Client: What surface of the target does this nanobody cover?

Consultant: A largely helical patch on lysozyme from Callosobruchus maculatus, with neighbouring loops that offer charged side chains and backbone groups. The structures and outcomes here are all computed predictions, not measurements.

Client: The target is: MAAPDKTAFRALAVYVMIAMVMSQEADQKCLGCICEAVSGCDTSSKCEGDKCGPYRISPAYWADAGKPTVNGESPDGATAYTNCVSDKSCAGSAVKAYMAKYKKDCNGDGVIDCDDFILIHLFGGDACTEHKLPGAVESRYEKCMKG

The starting nanobody is: QVQLQESGGGLVQAGGSLRLSCAASERDDSIKVVGWFRQGPGKEREFAAAIYLNANIAYYADSVKGRFTISRDNDKNTVYLQMNSLKPDDTAVYYCAAARRGINFSSRDPEVYNYWGQGTQVTVSS

Modelled complex:
């Protein structure tokens, strides 16, 4: 009898790794394309109504993400929200934390990926199945994901 | 299902004050924002104030900023709108509204609110 088939063992390990990756997190390309789609990743820290910073994050979003802060600031401080969402790294952490909490298959394609995360980003985890991306946001997002 | 009930409206002279209350029929931790909107005679409904409950951040329309203060009582599921230095132009029906986990929205947009009260009349006489 030949030694155990190393090809089958490696195929199983690859399958497990692929399955684990497919279940999962908003990676750096996804974060960049969400940012690009909603603001062009504008680091000037503009607000659109109540949504601020390069990811256009609202106070409710930031709070649901666990109130991440910059430089060890108290999350209850008067500037905690504004400083975090204006800082691309802190805002990105808020997006990641929010997606980890609310990820689901929003578009019904059987995979949880960035197409779901941008819907969750815009509409929240509860309502993401009920909406489609606005045309301008969709165009920027799709262009970014291709690149 | 959450129902919202406004109270505290009435008739007041210009320069006076009123405090409106928005009481929720039950606690609903999915509610993230409570807003106040108003509709004056012959006008469209407009945003007045809102509070993000968990962030504890409030926003005001320019027309009321500095005169109105929104606050909440955590223990009673109630949000208040303190209205000082009232003007005849503040005459309106005032509605409270609540938005659940719709997260990346503007508190100024009435379309994002899931629950609405029936309104309370505020009349400011000259």
């Amino acid at each position: 009898m030949a030694a155990p088939d190393k090809t089958a063992f490696r195929a199983l390990a690859v399958y497990v790794m692929i399955a684990m990756v497919m279940s999962q997190e908003a990676d750096q390309k996804c974060l960049g394309c969400i940012c690009e789609a909603v603001s062009g990743c504008d680091t000037s820290s503009k607000c659109e109504g109540d949504k601020c910073g390069p990811y256009r994050i609202s106070p409710a979003y930031w709070a649901d993400a666990g109130k991440p802060t910059v430089n060890g600031e108290s999350p209850d401080g008067a500037t905690a929200y504004t400083n975090c969402v204006s800082d691309k790294s802190c805002a990105g952490s808020a997006v990641k934390a929010y997606m980890a909490k609310y990820k689901k298959d929003c578009n019904g394609d059987g995979v949880i990926d960035c197409d779901d995360f941008i819907l969750i980003h815009l509409f929240g985890g509860d309502a993401c199945t009920e909406h489609k991306l606005p045309g301008a946001v969709e165009s920027r997002y799709e262009k970014c994901m291709k690149g | 299902q959450v129902q919202l009930q406004e109270s505290g409206g009435g008739l007041v002279q210009a320069g006076g004050s009123l405090r409106l209350s928005c009481a929720a029929s039950e606690r609903d931790d999915s509610i993230k924002v409570v807003g106040w909107f108003r509709q004056g005679p012959g006008k469209e409904r407009e945003f007045a104030a809102a509070i993000y409950l968990n962030a504890n951040i409030a926003y005001y329309a320019d027309s009321v900023k500095g005169r109105f203060t929104i606050s909440r009582d955590n223990d009673k599921n109630t949000v208040y709108l303190q209205m000082n230095s009232l003007k005849p132009d503040d005459t309106a029906v005032y509605y409270c509204a609540a938005a659940r986990r719709g997260i990346n929205f503007s508190s100024r947009d009435p379309e994002v609110y899931n629950y609405w009260g029936q309104g309370t009349q505020v009349t400011v006489s000259s």

Consultant: Numbering runs sequentially along each chain, not by an antibody scheme. Changed residues are always the binder's, and the partners they touch are the target's. Each candidate is built on and compared with the incumbent, the best design so far.

Client: How do A55V and I57M in CDR2 fare?

Consultant: A55 rests against P59 and W62, and I57 against P59 and Y81. The candidate comes out behind in the prediction. M57 keeps both partners, but V55 loses P59, perhaps because a branched side chain fits less snugly.

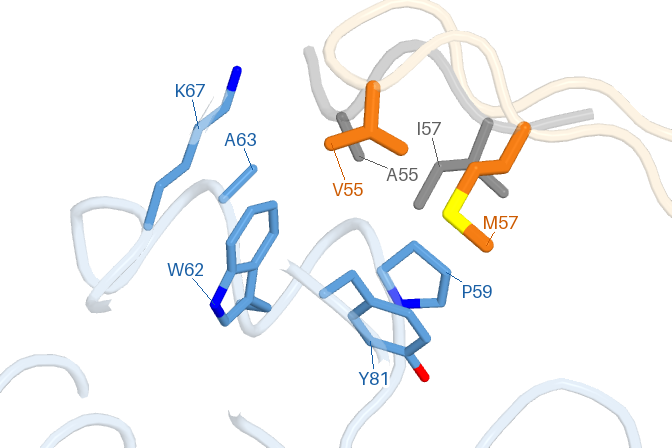
A55V and I57M near target P59, W62 and Y81, with old side chains gray, new ones orange and target residues blue. Dashes in these pictures mark polar contacts in a single prediction; the text goes by what most predictions agree on, which may be fewer bonds.

Client: What about N54E with I103G?

Consultant: N54 in CDR2 has a backbone hydrogen bond to K67, and I103 in CDR3 leans on G124. The pair is expected to help, and joins the incumbent. E54 keeps the bond and adds contact with A63, while G103 only grazes Y98, F123 and G124. Binder K32 loses its salt bridge to D64. The added contact or a freer CDR3 could explain the gain.

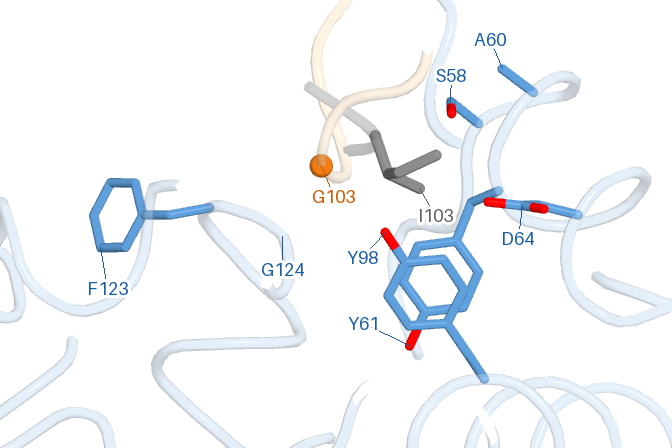
I103G near target Y98, F123 and G124.

Client: And E54F with F105A?

Consultant: E54 touches A63 and K67, while F105 in CDR3 just brushes K51 and S58. This candidate scores far below the incumbent. A105 makes a backbone bond with L122, but F54 loses the K67 bond and binder A55 leaves P59, suggesting that CDR2 sits less well.

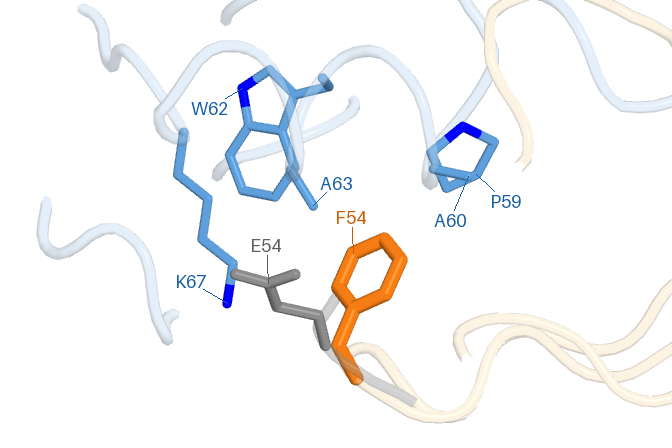
E54F near target A63 and K67.

Client: Suppose two CDR2 tyrosines change, Y52E and Y59N.

Consultant: Y52 hydrogen-bonds to D50 and lies against D50, P59 and A60; Y59 covers D50 and P59. Binding is predicted to be far worse, and the binder cannot be placed reliably. Removing both rings and putting an acid near D50 are plausible causes.

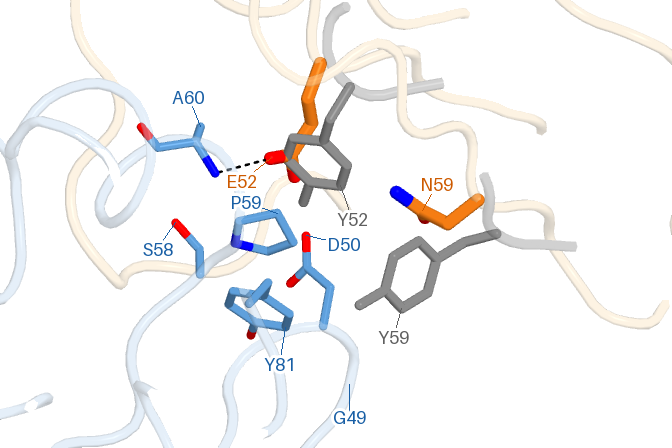
Y52E and Y59N near target D50, P59 and A60.

Client: How about Y52T with I57W?

Consultant: Y52 spans D50, P59 and A60, and I57 meets P59 and Y81. This is expected to be a much weaker binder. W57 adds T82, but T52 loses D50 and hardly reaches the other two. Binder R108 loses its salt bridge to D50, and binder E54 sits near the like-charged D64. Threonine is probably too short to replace the ring.

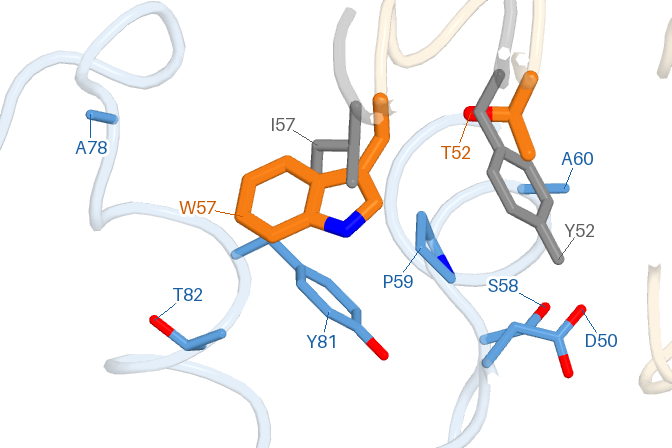
I57W and Y52T near target D50, P59, Y81 and T82.

Client: What do R101W and S107T do in CDR3?

Consultant: R101 has no lasting contact, while S107 bonds to D50 through both backbone and side chain. Together the changes are expected to hurt greatly. W101 merely skims F123, T107 loses the backbone bond, and binder R108 loses its salt bridge. A looser grip on D50 may be responsible.

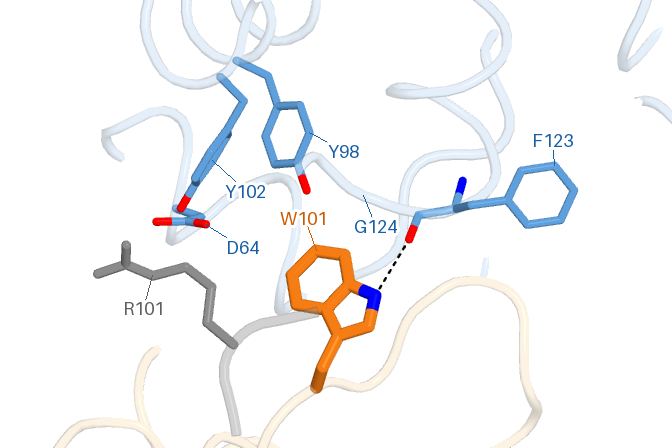
R101W near target Y98, Y102 and F123.

Client: And Y52F with F105Q?

Consultant: Y52 offers D50 a hydrogen bond alongside its ring contacts; F105 lightly touches K51 and S58. The candidate scores below the incumbent. F52 keeps the ring contacts without the bond, and binder R108 again loses its salt bridge. Q105 gains F123 and a backbone bond with L122. The hydroxyl seems useful, though it is not tested alone.

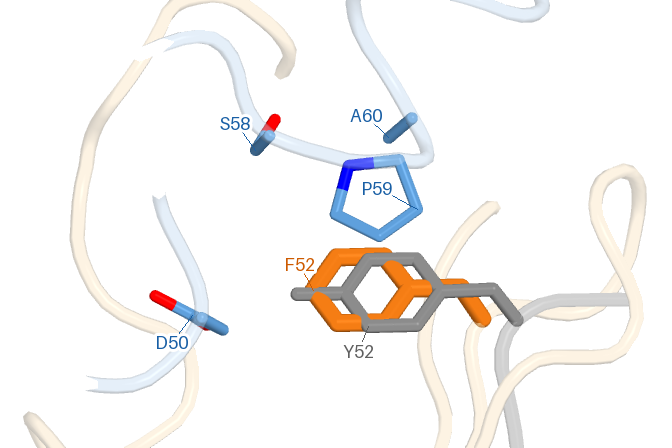
Y52F near target D50, P59 and A60.

Client: What happens with G102I and S107R?

Consultant: G102 in CDR3 grazes Y98, and S107 bonds twice to D50. The prediction puts this candidate far behind, with no dependable placement. Arginine might seem suited to an aspartate, but either larger side chain could crowd the loop.

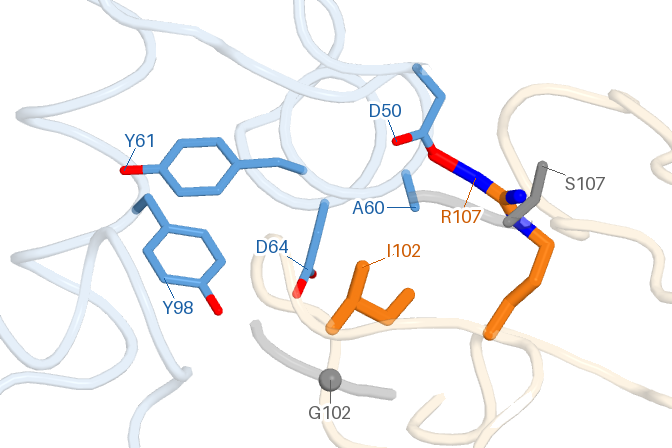
G102I and S107R near target D50 and Y98.

Client: Take Y52I with N104S.

Consultant: Y52 holds D50, P59 and A60. N104 in CDR3 touches K51 and Y61, and bonds to S58 and the backbones of R56 and S58. A much weaker binder is expected. Its position is too uncertain to read contacts from, but losing the tyrosine fits the earlier results at 52.

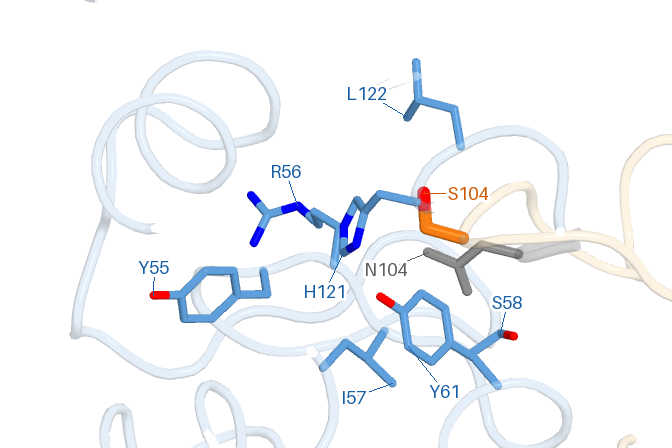
N104S near target R56, S58 and Y61.

Client: And N104S with R108L?

Consultant: N104 has those same contacts, and R108 in CDR3 forms the salt bridge with D50. This pair comes out ahead in the prediction and is carried forward. S104 keeps Y61 and the bonds to the R56 and S58 backbones, adding a backbone bond with H121. L108 lies against D50, while binder S106 gains a bond to D50 and contact with K51. So the salt bridge appears replaceable, and Y52I looks the likelier problem in the previous candidate.

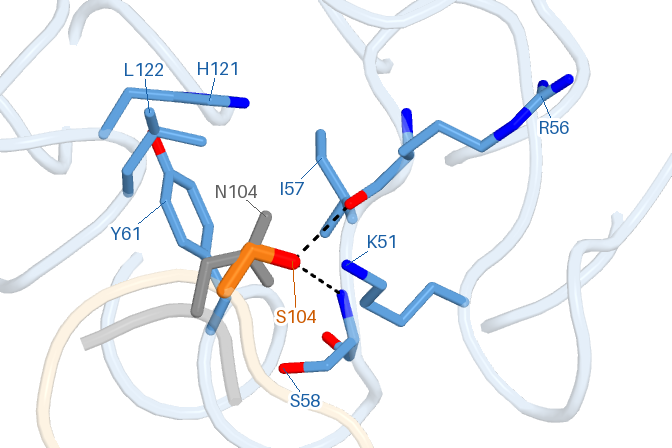
N104S near target R56, S58, Y61 and H121.

Client: What about K32Y with G103F?

Consultant: In the current incumbent, K32 in CDR1 again has its salt bridge to D64, and the G103 backbone bonds to Y98. The candidate is predicted to bind far worse. Y32 touches A60 and F103 brushes F123, but both original interactions vanish. Binder S104 also switches partners, so bulk at 103 may displace the loop.

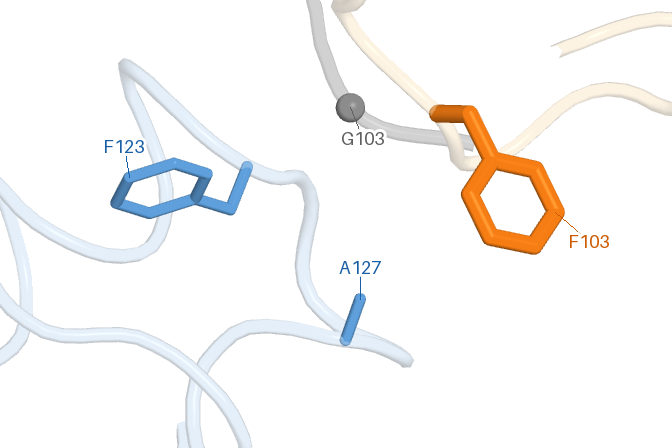
G103F near target F123 and A127, with the old binder laid onto the new pose.

Client: How do A55V and P110E compare?

Consultant: A55 sits against P59 and W62; P110 in CDR3 has no stable contact. They score far below the incumbent. V55 again loses P59, binder E54 loses its K67 bond, and E110 finds no partner. Valine may fit poorly, and removing proline may loosen CDR3.

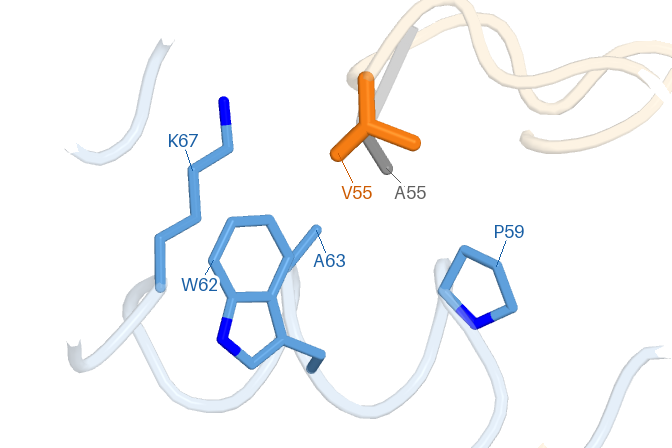
A55V near target P59, W62 and K67.

Client: And S107T with L108G?

Consultant: S107 bonds twice to D50, and L108 rests against it. These changes are expected to hurt badly. T107 keeps both bonds and adds close contact, but G108 touches nothing steadily. Binder G103 loses Y98, and binder S104 loses S58 and Y61, which suggests that the disturbance spreads along CDR3.

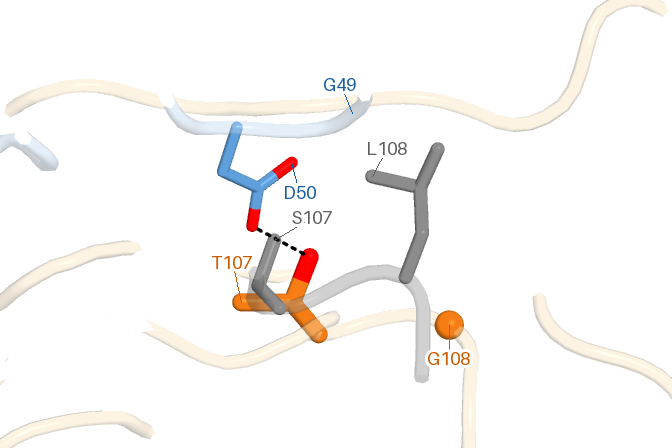
S107T and L108G near target G49 and D50.

Client: What of G103L with F105Y?

Consultant: G103 bonds to Y98, and F105 now lies against A60. This candidate falls far behind in the prediction. L103 has no lasting partner, Y105 makes only glancing contacts, and binder S104 loses its bonds to R56, S58 and H121. As with phenylalanine, a bulky side chain at 103 may distort the loop.

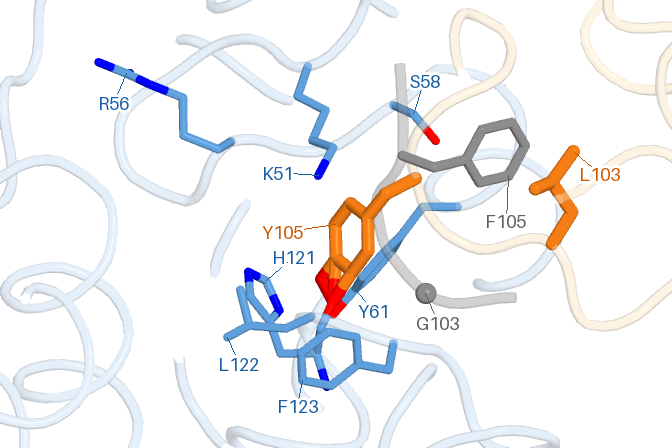
F105Y and G103L near target K51, S58, L122 and F123.

Client: And V33A with A99N?

Consultant: Neither V33 in CDR1 nor A99 in CDR3 makes steady contact with the target. The candidate is predicted to bind better and becomes the incumbent. The new residues make no steady contact either, but binder K32 gains A60, and binder S104 trades R56, S58 and Y61 for bonds to K51 and the H121 backbone. The contacts do not explain the gain; an indirect effect on loop shape is possible.

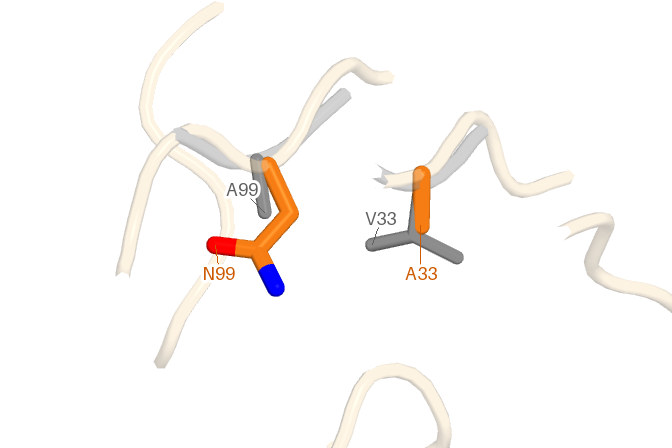
V33A and A99N, with no target residue close enough to be drawn.

Client: Which design is best overall?

Consultant: That last candidate, carrying V33A, N54E, A99N, I103G, N104S and R108L. It is predicted to bind far better than the start, with a confidently modelled interface. The changes arrive in pairs, so none earns credit alone.

Its sequence is: QVQLQESGGGLVQAGGSLRLSCAASERDDSIKAVGWFRQGPGKEREFAAAIYLEANIAYYADSVKGRFTISRDNDKNTVYLQMNSLKPDDTAVYYCAANRRGGSFSSLDPEVYNYWGQGTQVTVSS

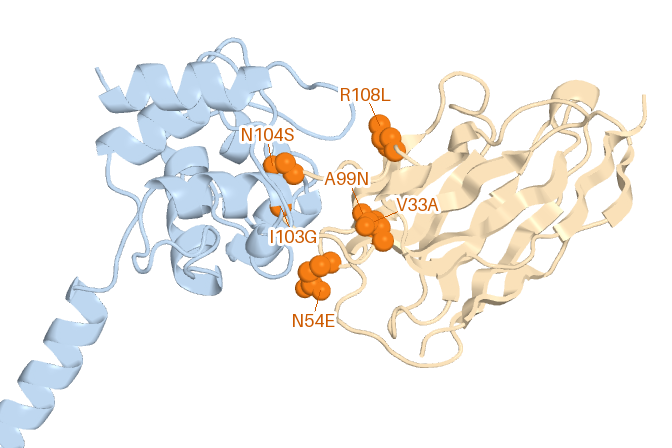
The final complex, with the target pale blue, the binder pale orange and side chains that differ from the start as orange spheres.

Client: So what does this target want from a binder?

Consultant: The predictions favor surrounding target D50 with hydrogen bonds from binder Y52, S106 and the S107 backbone, plus contact from Y59 and L108. Target P59 is covered by binder Y52, Y59, a small A55 and a hydrophobic I57. Binder K32 pairs with target D64, and binder E54 meets target A63 and K67.

In CDR3, they favor glycine at 103, whose backbone bonds to target Y98, and a small polar S104 bonding to target K51, H121 and L122, with binder F105 against target F123.

They argue against replacing Y52, branching at 55, bulk at 102, 103 or 107, and glycine at 108, though each warning rests on paired changes.